# Antibody Fv variants against an Actinomycetota anti-sigma factor

Target, an anti-sigma factor from Actinomycetota (possibly one domain): MKADEITLTMPRDRAFYTVAHLVLGGLGIRLNLTIENLEDLQLALDAVLERVRETDEVTITLRLKGGEIETAIGPMRDGVGDELEASGGEEVGLRRILDTLVDRVELSPGEGGDWVKLTKAVEVRSE

Starting Fv: VH: QITLKESGPTLVKPTQTLTLTCTFSGFSLSTINVDVSWIRQPPGKALEWLALIDWEDKKLNNPSLKSRLTVTKDTSKNQVVLTMTNMDPVDTATYYCARGYSGEGFDYWGQGTLVTVSS VL: DIQMTQSPSSLSTSVGDRVTITCRASQGVDKYLAWYQQKPGKAPKLLIYEAFWRGSGVASRFSGSGSGTDFTFTISSLQPEDVATYFCQQIYSDHLTFGQGTKLEIK

A model of the two together, with the target as the first chain:
Amino acid sequence: MKADEITLTMPRDRAFYTVAHLVLGGLGIRLNLTIENLEDLQLALDAVLERVRETDEVTITLRLKGGEIETAIGPMRDGVGDELEASGGEEVGLRRILDTLVDRVELSPGEGGDWVKLTKAVEVRSE
Amino acid sequence: QITLKESGPTLVKPTQTLTLTCTFSGFSLSTINVDVSWIRQPPGKALEWLALIDWEDKKLNNPSLKSRLTVTKDTSKNQVVLTMTNMDPVDTATYYCARGYSGEGFDYWGQGTLVTVSS
Amino acid sequence: DIQMTQSPSSLSTSVGDRVTITCRASQGVDKYLAWYQQKPGKAPKLLIYEAFWRGSGVASRFSGSGSGTDFTFTISSLQPEDVATYFCQQIYSDHLTFGQGTKLEIK
Repeated sequence: MKADEITLTMPRDRAFYTVAHLVLGGLGIRLNLTIENLEDLQLALDAVLERVRETDEVTITLRLKGGEIETAIGPMRDGVGDELEASGGEEVGLRRILDTLVDRVELSPGEGGDWVKLTKAVEVRSE
Repeated sequence: QITLKESGPTLVKPTQTLTLTCTFSGFSLSTINVDVSWIRQPPGKALEWLALIDWEDKKLNNPSLKSRLTVTKDTSKNQVVLTMTNMDPVDTATYYCARGYSGEGFDYWGQGTLVTVSS
Repeated sequence: DIQMTQSPSSLSTSVGDRVTITCRASQGVDKYLAWYQQKPGKAPKLLIYEAFWRGSGVASRFSGSGSGTDFTFTISSLQPEDVATYFCQQIYSDHLTFGQGTKLEIK
């Protein structure tokens, strides 16, 4: 049993965020995402990319699962777990930003550090 | 809220055909990248994978059991059926149905049904 | 066929100890490996998928690592409720083989 997924390993420089956006855009068109849902997912991805580990590269894995797009990003910098658990204060925290943009946010230990998984609902393909 | 339930006979005679049905609730069998599998476990022994049917109806069977196994899916009834021919006492086991996303293993299992093969 | 060999076959240790179980594949399976916990009379429960992702509701003391042929499952601090048999499974090939299982007990 093989998983259908797209893996992108890219320099962590902001100049390369557009590459990830184009890949998401292609999937979004294929899945009939609304422009708003695609933009939300791209914004969520950018917020996570700002917090990746200070290495040369970041890896992004994209999967379709059960009418959802899953986006896994890693490795993350230390402390992202605490940012996702934090609440309160006058500043909008990472959790609150992501909760407005995607349906689920998960964190797990992985290769090179922690990884973040974003899940966004998509329209189920019909005939 | 996702549940799976195995149903079928608990006693089968040697040479007979076993038919087990897995009924799903809380999700649709047409869900993208959700696979359904049958797994068995003889008493006190390891898990043995039997068969899988994916969301596009592609089928995989355990090669050691080859033509004995047939798996079918009825999306309208939300059911998957396993048929296993020429049962033998060594096939006595608890039979499970399970579902999972492709490549990720099986995150939901039925409770299992013990099938005894004896005269 | 890809054979999955778990080590050890059984293990007895104390509450609070770190537990390590290994799984070796006879051929590379990339990251497509799952770990299950099974208590007597119950269906297996998925703990780890894709070598390191924890399943829904799985405690943080459970972790997995590895890729290719050598995989490790770790319980960082053993709890009494962790007494069970643990199975690995490769999900790479068209024959989704399980390891033979590791029975974990408390001294």

The site comprised strand residues R63–K65, E70, A72, E106–G110 and W115–K117, with loop residues at the N-terminus and G66–G67. Target residues are written without a prefix, while H: and L: mark the binder's heavy and light chains, each numbered sequentially. All structures and outcomes were computed from models of the complex rather than measured.

## CDR-H1 and the light-chain contacts

Variant 1 combined H:T31F with L:F52P and was predicted to be strongly deleterious relative to the start. H:T31 had rested against G66, while L:F52 had covered P109, G110 and W115 and hydrogen-bonded to S108 through its backbone. Proline lacks both the aromatic ring and a backbone NH, which may have mattered, but there was no reliable model to check.

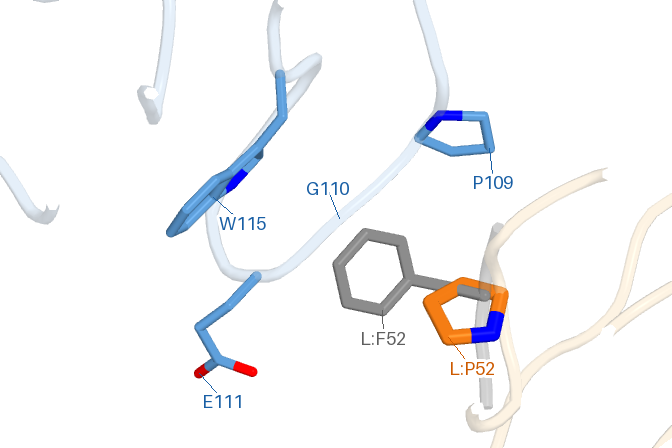
L:F52P is shown beside P109, G110 and W115, with the old side chain gray, the new one orange and target residues blue. Each close-up shows one of several predicted models, with close polar atoms joined by dashes; the text follows the consensus of the predictions, so the two can differ.

Variant 2, H:N33D with L:I91V, outperformed the start in silico and became the running best. H:33 exchanged a hydrogen bond to the L64 backbone for packing against K65. The shorter L:V91 lost steady contact with M1, and H:E104 stopped packing against R63. An acid may have suited the basic R63–K65 stretch, although the two mutations were not separated.

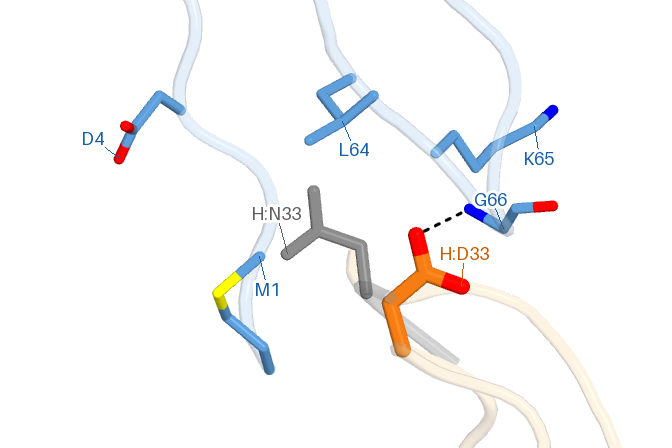
H:N33D is shown near L64, K65 and G66.

Variant 3, H:E56M with L:K31R, was inferior to the running best by the score. H:E56 had only grazed M1, and methionine found no lasting partner. Arginine at L:31 preserved the lysine's salt bridge to E5, so the contacts did not explain the loss.

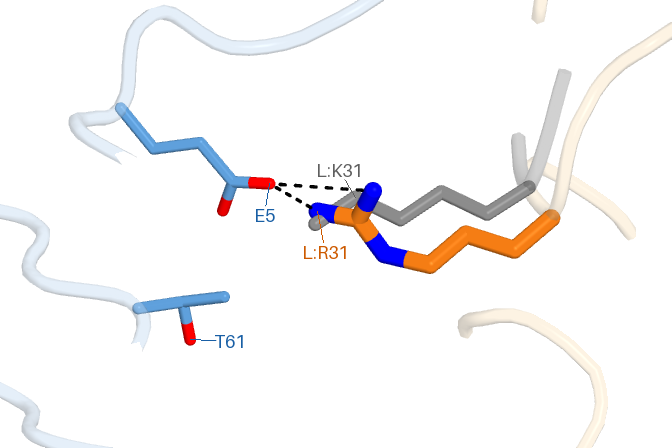
L:K31R is shown with E5 and T61.

## The strands facing CDR-L2 and the heavy chain

Variant 4 introduced L:W53Y and L:R54Y, for a large predicted loss. L:W53 had lain across A72, S108 and W115–K117. L:R54 had hydrogen-bonded to the L107 backbone and, through its own backbone, to S108. The variant could not be placed with confidence, but tyrosine plausibly replaced neither the broad indole nor arginine's long reach.

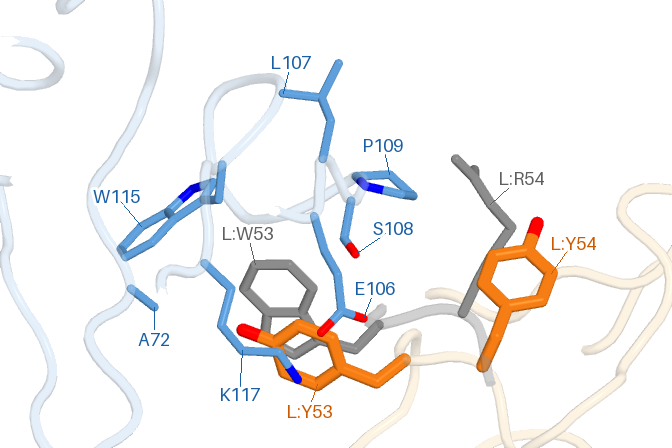
L:W53Y and L:R54Y are shown with A72, L107, S108, W115 and K117.

Variant 5 paired the reversion H:D33N with H:W55E and was disfavored by the calculation. Asparagine recovered the L64 hydrogen bond and stayed against K65, while neither residue at H:55 held a steady target contact. Removing the charge at H:33 may have cost more than the bond returned, though an indirect effect of H:W55E was also possible.

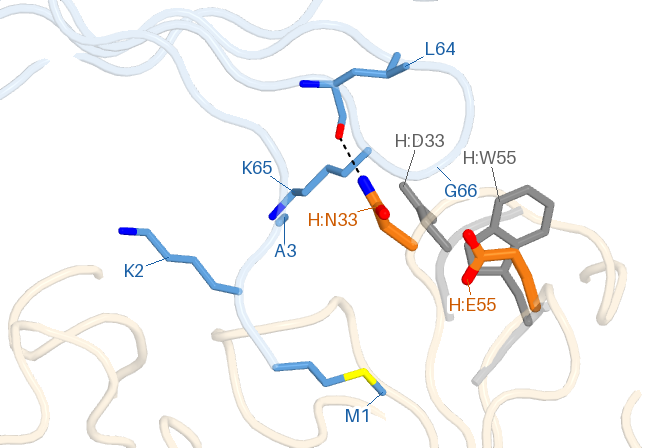
H:D33N and H:W55E are shown with M1–A3 and L64–G66.

Variant 6, L:R54L with L:L96F, underperformed the running best by a wide margin in silico. Leucine could not supply arginine's side-chain hydrogen bond to L107. L:L96 had made no stable target contact, but a ring there might have crowded its neighbors. With no dependable model of the complex, both explanations remained inferences.

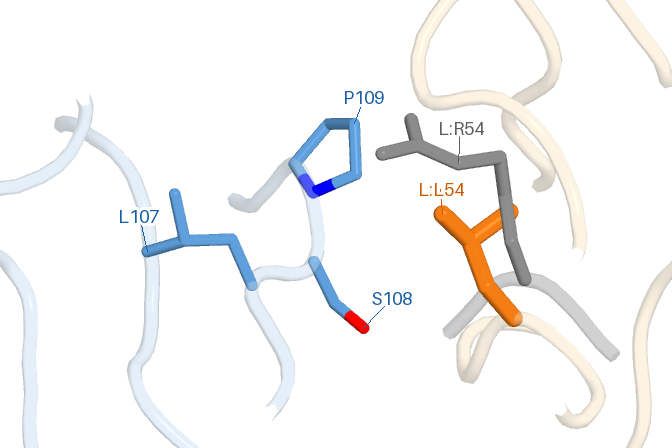
L:R54L is shown beside L107, S108 and P109.

Variant 7 carried L:E50D and L:R54I and was strongly disfavored by the calculation. The shorter acid kept the R63 salt bridge and no longer sat close to the like-charged E5, while H:L52 and H:S102 gained packing against M1. Isoleucine retained the backbone bond to S108 but lost the bond to L107. That loss may have outweighed the apparently helpful changes.

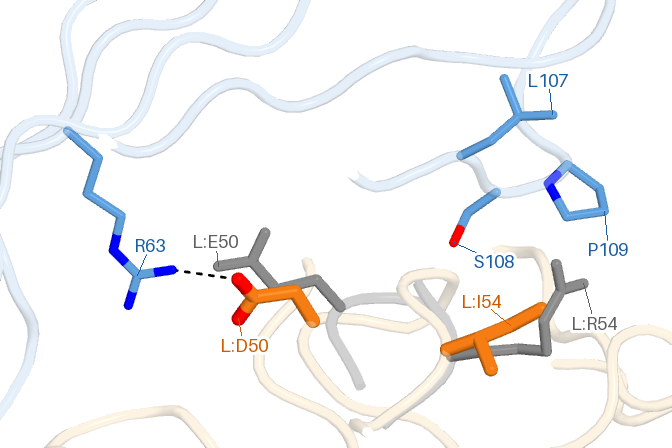
L:R54I and L:E50D are shown with R63 and L107–P109.

Variant 8, H:E104N with L:F52V, was far inferior by the score. H:E104 had formed salt bridges with R63 and K65, despite lying near E70, and L:F52 had packed against P109, G110 and W115. A neutral amide would forfeit the charge pairing, and valine would cover less surface. The predicted placement was too uncertain to show which mattered more.

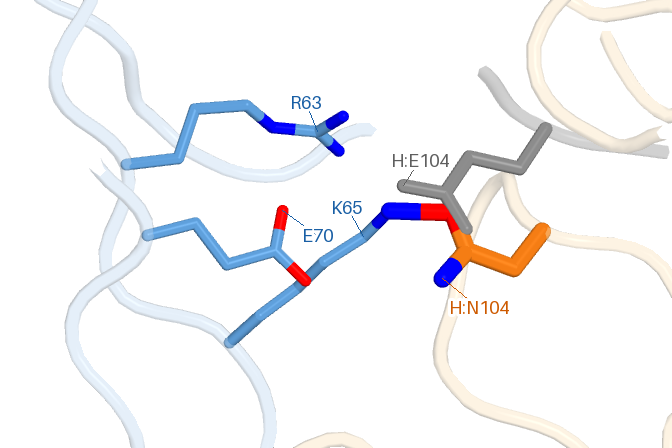
H:E104N is shown with R63, K65 and E70.

## The N-terminal methionine and the strand surface

Variant 9, H:D35F with H:Y101F, was predicted to be beneficial and replaced variant 2 as the running best. H:D35 had lacked a steady partner, whereas phenylalanine packed against M1. H:101 stayed against K65 without its hydroxyl. H:L52 also gained contact with M1, and L:Y92 and L:S93 formed backbone hydrogen bonds to the M1 main chain. A more hydrophobic pocket for methionine was a plausible explanation, although the gain belonged to the pair.

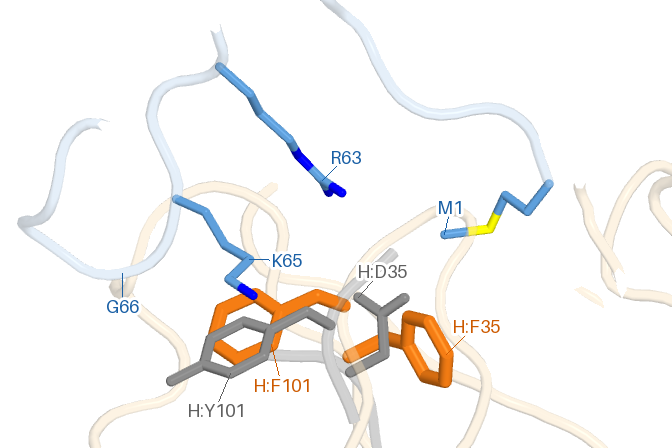
H:Y101F and H:D35F are shown with M1, R63, K65 and G66.

Variant 10, H:F101Y with L:Y49K, was predicted to be neutral and was not carried forward. The restored tyrosine touched G66 as well as K65. At framework position L:49, lysine gave up a hydrogen bond to K117 and put positive charge near K65 and K117. The two effects may have been small or may have cancelled.

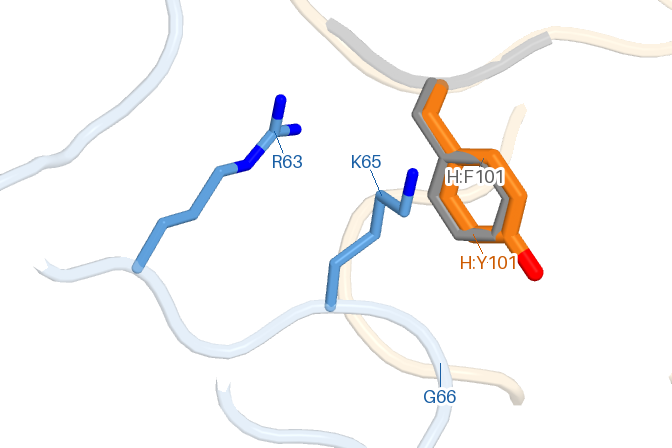
H:F101Y is shown near R63, K65 and G66.

Variant 11 joined H:D33I to L:W53Y and underperformed heavily in silico. In the running best, H:D33 had formed a salt bridge with R63, which isoleucine could not make. Tyrosine also offered a smaller ring to the patch around A72 and W115. No trustworthy binding geometry emerged, and either mutation could have been responsible.

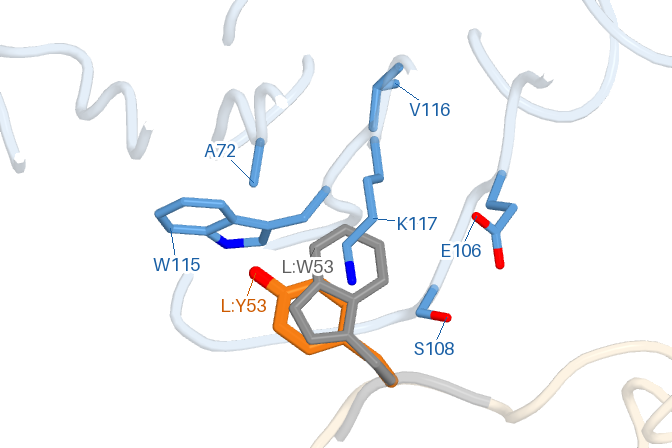
L:W53Y, laid onto the earlier design's pose, is shown with A72, S108 and W115–K117.

Variant 12, H:S102V with L:Y49K, was favored by the calculation and became the running best. Valine in CDR-H3 kept the backbone hydrogen bond to R63 and added packing against M1 and K2. L:K49 again traded the K117 hydrogen bond for proximity to like charges, and H:G103 and L:S93 lost backbone bonds to M1. Because L:Y49K had also appeared in a neutral variant, valine's nonpolar packing seemed the likelier source of the gain, but it was never tested alone.

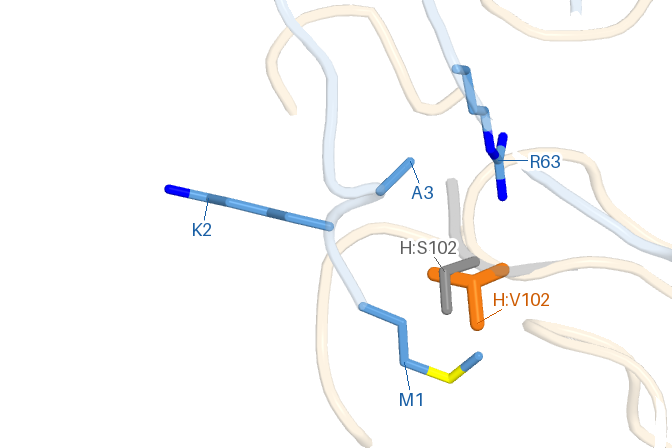
H:S102V is shown with M1, K2, A3 and R63.

Variant 13, L:R54K with L:D94I, was predicted to be strongly deleterious. Lysine preserved the positive charge and the backbone bond to S108, but not the bond to L107. L:94 only brushed M1 before and after, while H:L52 and H:L60 lost their packing against it. Charge alone may have been insufficient at L:54, or the methionine pocket may have been disturbed.

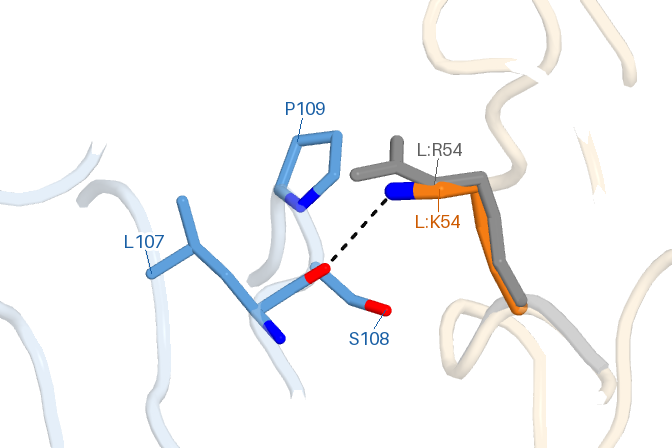
L:R54K is shown beside L107, S108 and P109.

Variant 14 combined H:L60M with L:L96R and gave a large predicted loss. H:L60 had packed against M1 and L:L96 had lightly touched it, but neither replacement held a steady contact. H:F35 and H:L52 also lost M1, and the salt bridge from H:D33 to R63 disappeared. A bulky charge beside the nonpolar pocket, or a more flexible residue in its wall, could have loosened this region.

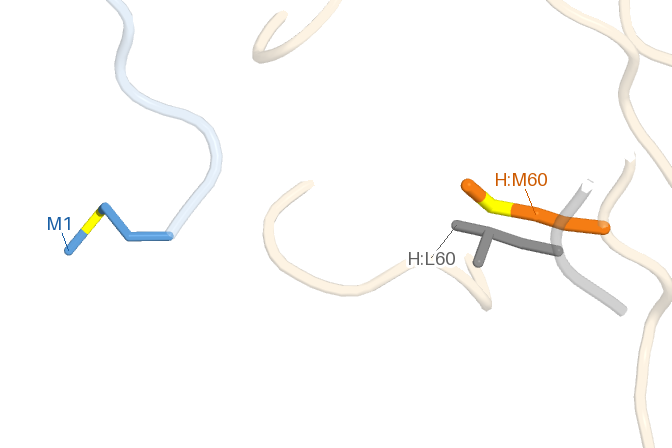
H:L60M is shown with M1.

## The whole interface

Variant 12 was the best design overall, far superior to the start by the score and with a confidently predicted interface. It carried H:N33D, H:D35F, H:Y101F, H:S102V, L:Y49K and L:I91V.

Final Fv: VH: QITLKESGPTLVKPTQTLTLTCTFSGFSLSTIDVFVSWIRQPPGKALEWLALIDWEDKKLNNPSLKSRLTVTKDTSKNQVVLTMTNMDPVDTATYYCARGFVGEGFDYWGQGTLVTVSS VL: DIQMTQSPSSLSTSVGDRVTITCRASQGVDKYLAWYQQKPGKAPKLLIKEAFWRGSGVASRFSGSGSGTDFTFTISSLQPEDVATYFCQQVYSDHLTFGQGTKLEIK

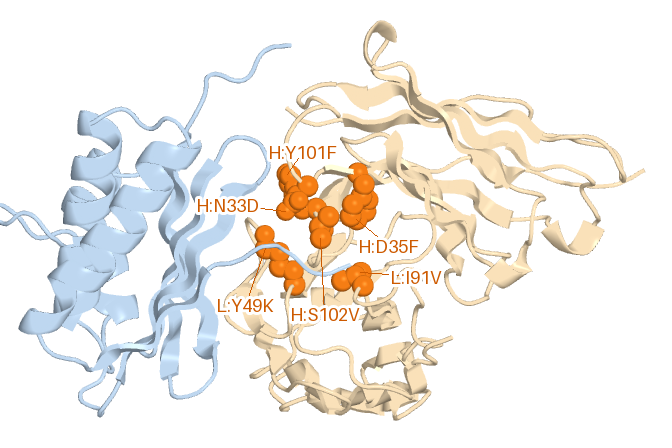
The final complex is shown with the target pale blue, the binder pale orange and the side chains that differ from the start as orange spheres.

The predictions favored a nonpolar pocket for M1, built from H:F35, H:L52, H:L60 and H:V102, with backbone hydrogen bonds from L:V91 and L:Y92. Around the basic R63 and K65, they favored acids at H:33, H:104 and L:50, alongside an aromatic ring at H:101. On the neighboring strands, the preferred designs kept phenylalanine at L:52 against G110 and W115, tryptophan at L:53 across A72 and W115–K117, and arginine at L:54 reaching the L107 backbone.

The calculation disfavored variants that shrank the CDR-L2 aromatics, replaced L:R54 even with lysine, removed the charge at H:33 or H:104, or broke up the packing around M1. Because every variant changed two residues, these position-by-position preferences remained inferences.